# Designing a minibinder for a peptidoglycan binding domain

The target is a peptidoglycan binding domain-containing protein from Enterobacteriaceae.

Target sequence: VCIRDRSTLLADELCDTGVNMGPSVASKFFQRWLTAMNMRGKLYPDLIPDGAIGPRTITALKGYLSARGKEGEQVLLRALNCSQGARYLELAEGREANEDFLYGWVKERVL

Starting minibinder: SDERAYVFIIEILFRWLMFNLLPAASDVSKKLYEAYRKLYKKIRKEFRKLLRNGASAKELRKSVKKQLRKIRKLFRKFGAEKVADEVIKN

In silico complex, binder last:
């Protein structure tokens, strides 16, 4: 899976990395966080969380970074960590054996 | 800028992938989990170094490809290459 957008070279780079792994899940969270943080559309339009990182998502990210800068990068990374943590919790709740690993997963993720 | 945006996207997607592989390794065995955890720390350190040094999106993509091959190889040693492939594919 690859991002098909305005920059052929950059799109090829993303496609070649194979960064399409659970990208639909990660990409959907990414799109949901960008939408939640767009100040009711003031900064950029809402995104459909379809899991496809395309021109609309890239434009929204650029708008987010323009408005919020370096601090905004850290905030968004922290937000995605929260989403991942919630998934770890669900995995531990759904499977008893995962209780032995949950602490380690969270420990490795936080930083 | 466009380059900064693409670098950031590569960073967040690769981080998410690496995080998802922790539970995936745990599902296979404690031994694979421990081995992956060591590899994960090494990969994280290398990736952070590239970001600190201002690596381009092209350099990051190349590193991601290399590291994914290492991760697949490790999972294959435990008979679990398809588990890794599923996380990477999805």
């Amino acid at each position: 899976v690859c991002i098909r957008d305005r920059s052929t070279l950059l799109a090829d780079e993303l496609c070649d990395t194979g960064v399409n792994m659970g990208p639909s899940v990660a990409s959907k969270f990414f799109q949901r966080w960008l939408t939640a943080m767009n100040m009711r559309g003031k900064l950029y339009p809402d995104l459909i969380p379809d899991g496809a990182i395309g021109p609309r998502t890239i434009t929204a990210l650029k708008g987010y970074l323009s408005a919020r800068g370096k601090e905004g990068e850290q905030v968004l990374l922290r937000a995605l960590n929260c989403s991942q943590g919630a998934r770890y919790l669900e995995l531990a709740e759904g499977r008893e054996a995962n209780e032995d690993f949950l602490y380690g997963w969270v420990k490795e993720r936080v930083l | 800028s466009d380059e900064r945006a693409y670098v950031f996207i590569i960073e967040i997607l690769f981080r998410w992938l690496m995080f998802n592989l922790l539970p995936a390794a745990s599902d296979v065995s404690k031994k694979l989990y421990e081995a992956y955890r060591k590899l994960y720390k090494k990969i994280r350190k290398e990736f952070r170094k590239l970001l600190r040094n201002g690596a381009s999106a092209k350099e990051l993509r190349k590193s991601v490809k290399k590291q994914l091959r290492k991760i697949r190889k490790l999972f294959r040693k435990f008979g679990a290459e398809k588990v890794a492939d599923e996380v990477i594919k999805n």

All structures and binding effects described here are predicted by computation, and none has been measured in a laboratory.

## L17V

What happens when L17, in the binder's first helix, is shortened to valine?

Predicted binding is essentially unchanged. L17 has no consistent contact with the target, and valine only grazes target P23, so there seems little to gain or lose. The starting design remains the baseline, the best design so far, from which each mutant is made and against which it is judged.

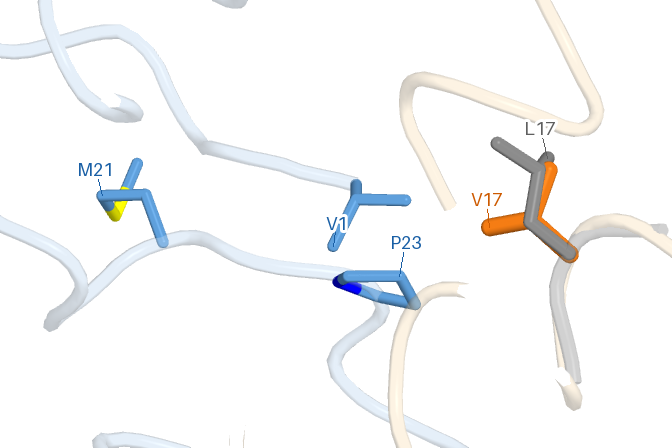
L17V near target V1, M21 and P23, with the old side chain in gray, the new one in orange and target residues in blue. Only one of the repeated predictions is pictured each time, with dashes for its possible hydrogen bonds; the text counts only contacts that most of the models share.

## W16G and L17A

How does the binder respond to W16G and L17A, side by side in helix 1?

Predicted affinity decreases sharply, and neither change is kept. In the baseline, W16 lies against target A26, F29, S83, Q84 and R87, whereas the mutant cannot be placed reliably on the target. Glycine removes a broad aromatic surface and tends to loosen helices, which makes it the likelier cause, although the two changes are not separated here.

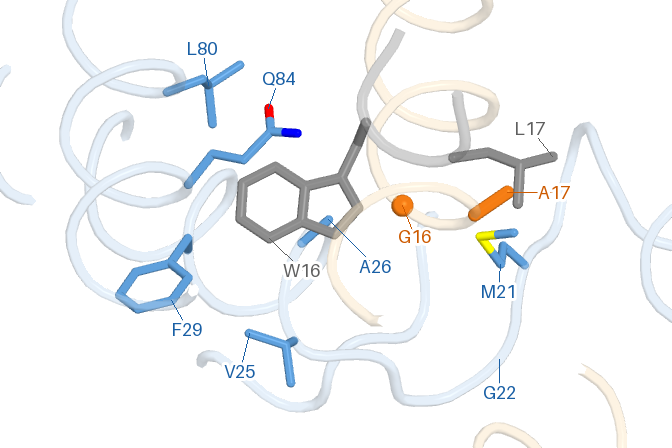
W16G and L17A, with target residues including A26, F29, L80 and Q84.

## E11R

What does reversing a charge in helix 1 with E11R do?

Predicted binding is improved, and this mutant becomes the baseline. E11 only brushes target L77, while arginine forms a salt bridge with target E73. Binder R4 also gains packing against target L65. A positive side chain probably suits the neighborhood of the acidic E73 better than another negative one.

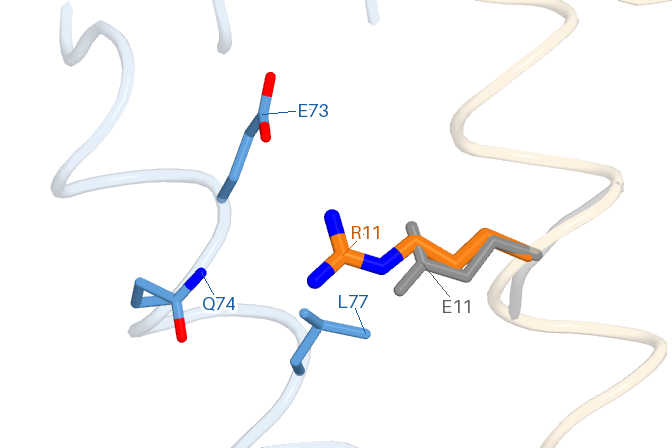
E11R beside target E73, Q74 and L77.

## F8Y, V64W and I88V

What follows from combining F8Y in helix 1, V64W in helix 3 and I88V in helix 4?

The calculation disfavors the combination, so the baseline stands. F8 sits among target F30, L61, E73, L76 and L77. Tyrosine adds a hydrogen bond to the E73 backbone but loses L77, and binder R4, R15 and S26 also lose packing. Position 64 has no persistent target contact before or after, and position 88 gives up a faint one with target G22. A hydroxyl may be costly to bury in this mostly nonpolar pocket, but any of the changes could contribute.

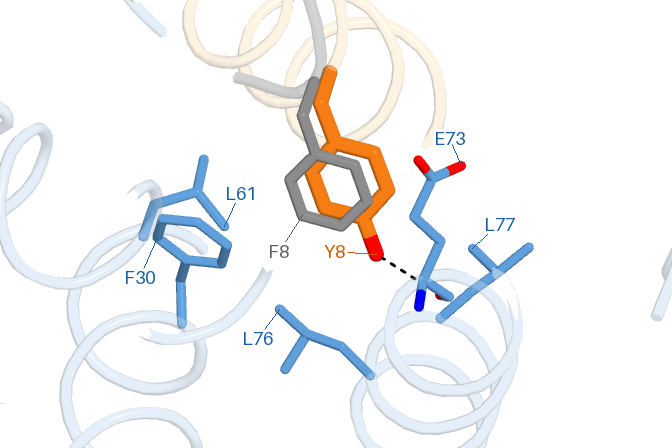
F8Y among target F30, L61, E73, L76 and L77.

## F8M and R61N

How does F8M in helix 1 fare alongside R61N in helix 3?

This mutant is expected to be a stronger binder, and both changes are carried forward. Methionine, flexible and nonpolar, keeps the packing with target L61, E73, L76 and L77, though not F30. Binder position 61 trades contact with target L9 and a salt bridge to E13 for packing on target L14 and T17 and a hydrogen bond to the V1 backbone. Binder Y6 and I12 also gain packing. The benefit cannot be assigned to either change alone.

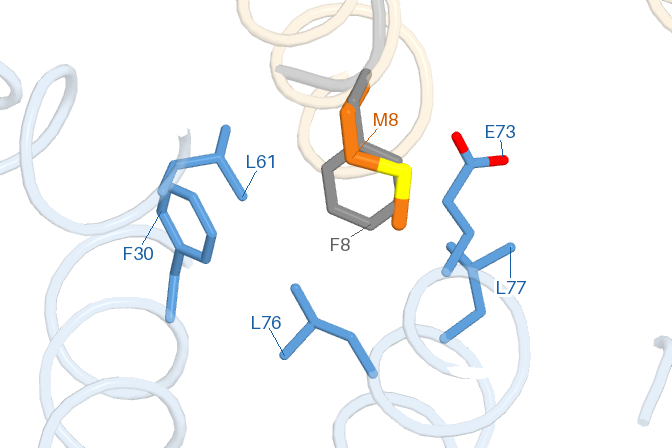
F8M among target F30, L61, E73, L76 and L77.

## R4Q and P23I

What is the effect of R4Q and P23I, toward opposite ends of helix 1?

Together they are predicted to destabilize the complex, and both are dropped. Glutamine loses the salt bridge from R4 to target E73 and only skims target L65. Isoleucine meets the same target residues as proline, Y88, L91 and W105, but binder F19, Y33 and Y40 each lose an interaction. The missing charge pair may be responsible, as may a shift in the helix once proline is replaced.

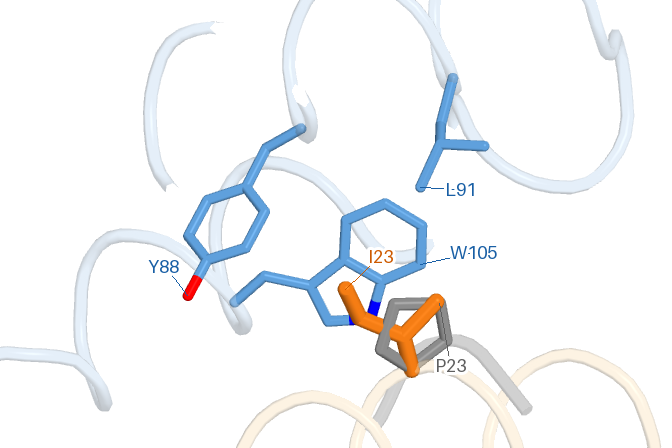
P23I against target Y88, L91 and W105.

## N20D

Does it matter if an amide in helix 1 becomes an acid, as in N20D?

Predicted affinity stays about level, so the baseline retains N20. Aspartate has nearly the shape of asparagine and preserves the hydrogen bond to target Q84. Binder W16 gains interactions with target L80 and Q84, while binder R15, L22 and Y40 lose some, and these shifts may cancel.

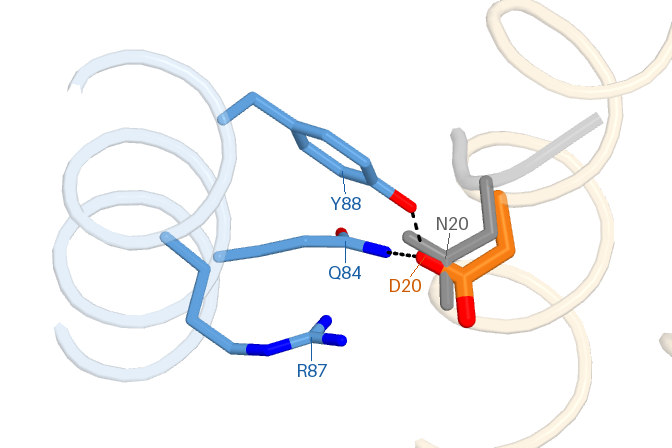
N20D near target Q84, R87 and Y88.

## I12V and Y33R

What results from pairing I12V in helix 1 with Y33R in helix 2?

Predicted binding is reduced, and the pair is set aside. The shorter valine still reaches target F30 and L80 but no longer L76. Arginine keeps the tyrosine's contact with target F101 but loses W105, as does binder S26. Thinner packing at either hydrophobic patch could explain the result, despite new contacts from binder F19 and P23.

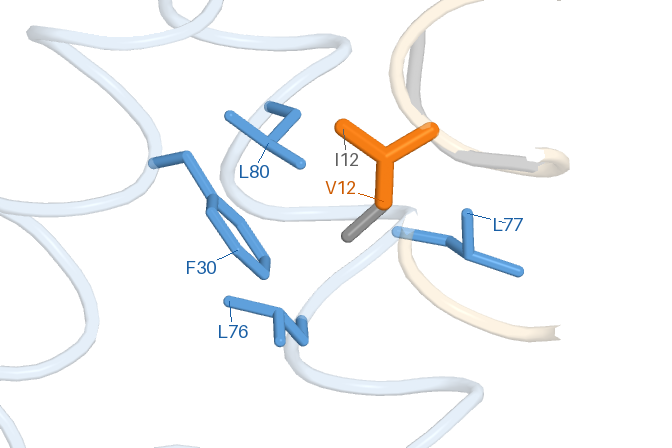
I12V beside target F30, L76, L77 and L80.

## F19V

How does the design fare when F19V replaces a ring in helix 1 with a small branched side chain?

The mutant is expected to be a weaker binder, so the baseline is kept. Valine preserves the packing on target Q84 and R109 and the backbone hydrogen bond to Y88, and even adds packing on Y88. These local contacts do not explain the decline. In this background, the loss of the salt bridge between binder D27 and target R95 may play a part.

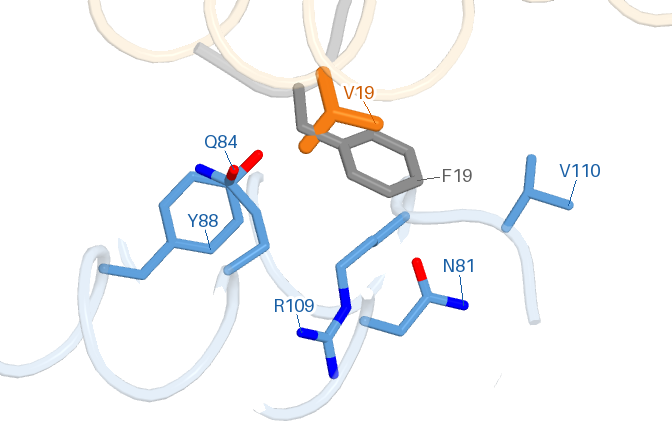
F19V with target N81, Q84, Y88, R109 and V110.

## L13P

What does L13P do in the middle of helix 1?

The calculation strongly disfavors it, and leucine stays. L13 rests against target M21, but no dependable bound arrangement emerges for the mutant. Proline lacks the backbone NH needed for helical hydrogen bonding, so at this central position it probably distorts the helix that carries most of the interface.

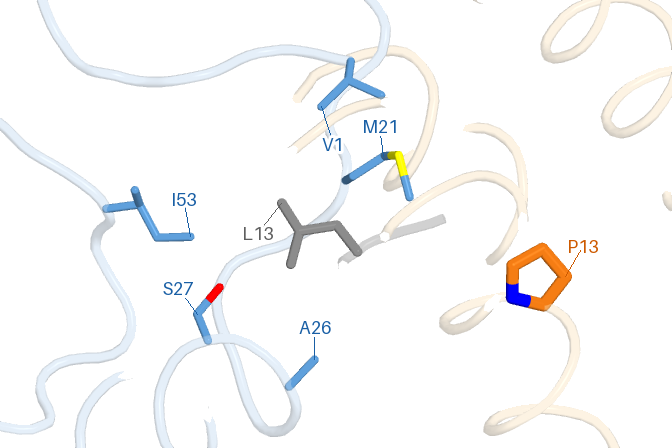
L13P laid onto the baseline's pose, with target V1, M21, A26, S27 and I53.

## M8F, F19V and N20D

What happens when M8F, F19V and N20D are made together in helix 1?

Predicted affinity increases, and all three changes enter the baseline. Phenylalanine contacts target L61, E73, L76 and L77, just as methionine does. Binder V19 packs against target Q84 and Y88, giving up R109, while D20 keeps the hydrogen bond to Q84 and adds bonding to Y88. Binder I12, L13 and W16 adjust their packing as well.

On the previous baseline, F19V alone is disfavored and N20D alone is neutral. The two may cooperate around target Y88, or the restored F8 may supply the gain. Either way, single changes can be a poor guide to a combination.

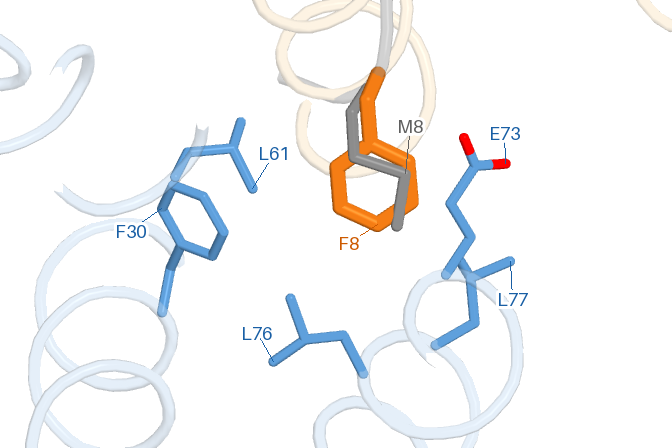
M8F among target F30, L61, E73, L76 and L77.

## R11K and K89A

How do R11K in helix 1 and K89A in helix 4 affect the complex?

They leave predicted binding about the same and are not adopted. Lysine loses the arginine's salt bridge to target E73 and lightly touches L77, while alanine removes a marginal contact with target G22. A new salt bridge from binder R44 to target E108 may compensate. It is also possible that avoiding a negative charge at position 11 matters more than the bridge itself.

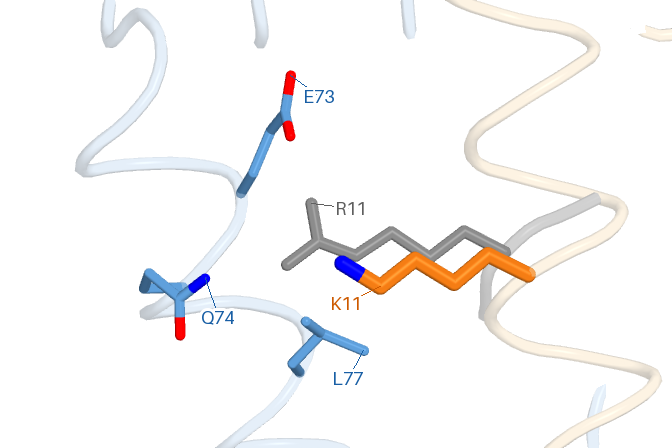
R11K beside target E73, Q74 and L77.

## R4Y

What comes of placing an aromatic ring near the start of helix 1 with R4Y?

Predicted affinity decreases, so arginine is retained. Tyrosine still packs against target L65, but it meets target E73 through packing and a hydrogen bond in place of a salt bridge. Binder A5 also loses contact with target L61. Taken with the mutant containing R4Q, this suggests that positive charge is useful here.

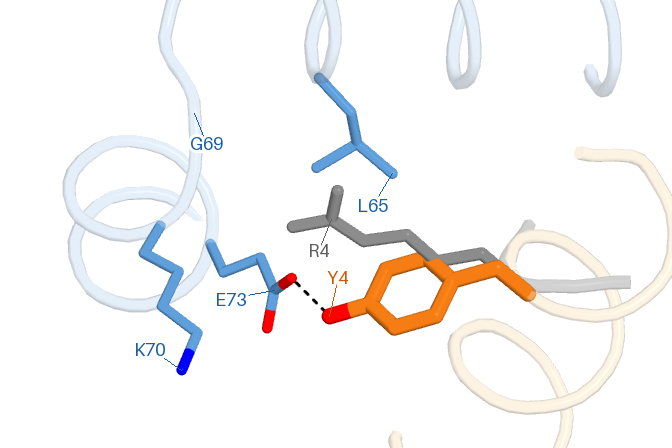
R4Y near target L65, G69, K70 and E73.

## Y6K and D20V

Where do Y6K and D20V, both in helix 1, leave the design?

Predicted binding is greatly reduced, and the baseline holds. Y6 lies against target L10 and I58, whereas lysine scarcely reaches L10. The valine side chain cannot replace the hydrogen bonds from D20 to target Q84 and Y88, and binder I12 and W16 also lose some packing. Both changes look mismatched, with a charge facing a nonpolar patch and a nonpolar group facing polar partners, but their shares of the loss are unknown.

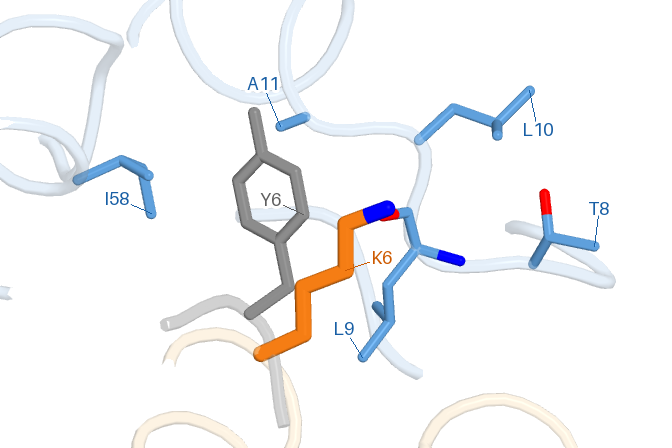
Y6K with target T8, L9, L10, A11 and I58.

## W16A

What is the effect of W16A alone in helix 1?

The change is predicted to destabilize the complex and is not kept. Tryptophan spans target A26, F29, L80, S83 and Q84, while alanine makes only glancing contact with P23 and A26. A methyl group presumably leaves much of that surface uncovered. The penalty is smaller than for W16G with L17A, perhaps because alanine supports a helix better than glycine.

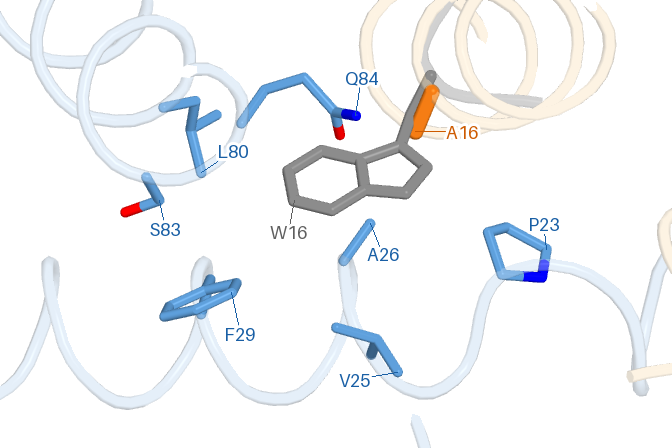
W16A with target residues including A26, F29, L80, S83 and Q84.

## I10M

How does the longer, unbranched side chain of I10M fare in helix 1?

It is disfavored by the calculation, and isoleucine remains. Binder I10 hardly touches target L10. Methionine packs against target M21, while binder R4 loses its packing on target L65. This exchange does not clearly account for the result, and it shows that a new contact need not improve a design.

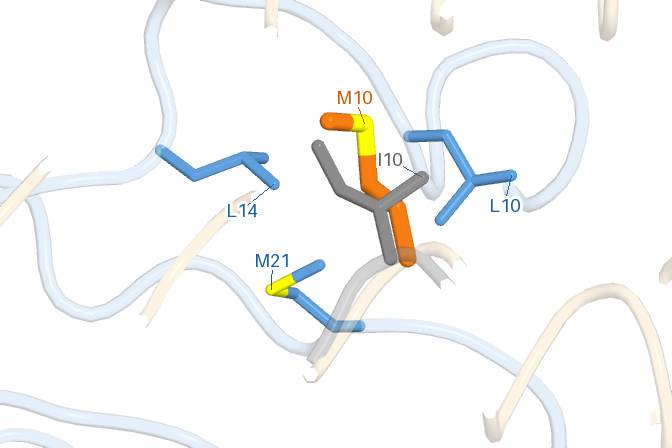
I10M near target L10, L14 and M21.

## I12V and P23V

What happens when I12V and P23V put two more valines into helix 1?

This mutant is expected to bind more weakly, and neither change is retained. Position 12 keeps target L80 but loses F30 and L77. Position 23 keeps target Y88 and swaps F101 for W105. Binder Y6 gains contacts, but binder D2 comes close to the like-charged target D5. Both mutants containing I12V lose packing there and fare worse, which hints that isoleucine fills the site better, though neither isolates the change.

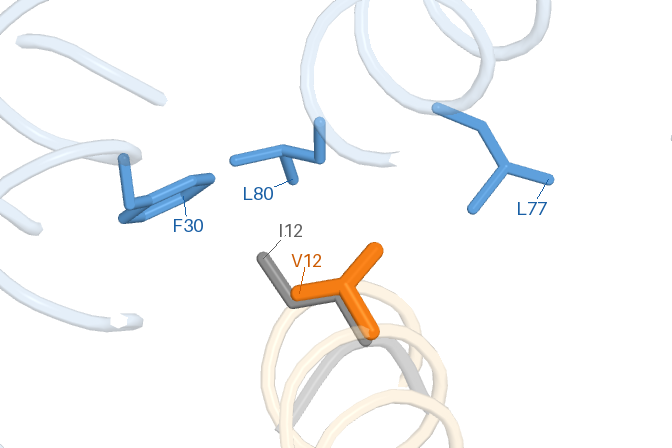
I12V beside target F30, L77 and L80.

## What this target wants from a binder

The best design overall is the baseline established by M8F, F19V and N20D. It differs from the start by E11R, F19V, N20D and R61N, and its predicted binding is greatly improved, with a confidently modelled interface.

Its sequence: SDERAYVFIIRILFRWLMVDLLPAASDVSKKLYEAYRKLYKKIRKEFRKLLRNGASAKELNKSVKKQLRKIRKLFRKFGAEKVADEVIKN

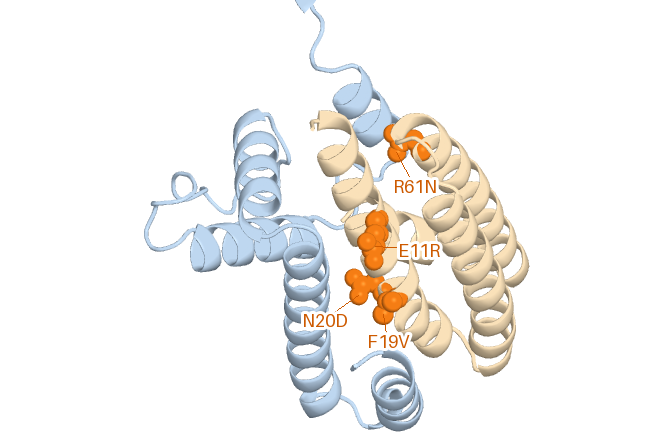
The whole final complex, with the target in pale blue, the binder in pale orange and side chains that differ from the start as orange spheres.

The predictions favor an intact first helix with a bulky hydrophobic face. Binder F8, I9 and I12 cover the patch formed by target F30, L61, L76, L77 and L80, and methionine also appears acceptable at position 8. Binder Y6 covers target L10 and I58, and binder L13 covers target M21. The most direct evidence for a large side chain is at W16, which spans the target surface around A26, F29 and Q84.

Around this core, the calculations favor matched polar groups. Target E73 is best met by arginine at binder position 4 and a positive residue at 11. Binder position 20 suits a small hydrogen-bonding side chain facing target Q84 and Y88, with V19 favored only in the company of F8 and D20. Binder N61 adds contact with target E13, and binder D27 and R37 form modelled salt bridges to target R95 and E108, though none of these three is tested alone.

The predictions argue against proline at binder position 13, a small residue at 16, tyrosine at 4 and methionine at 10. With less certainty, because the changes come in combinations, they also disfavor lysine at 6, tyrosine at 8, valine at 12 or 20, arginine at 33 and a branched replacement for P23.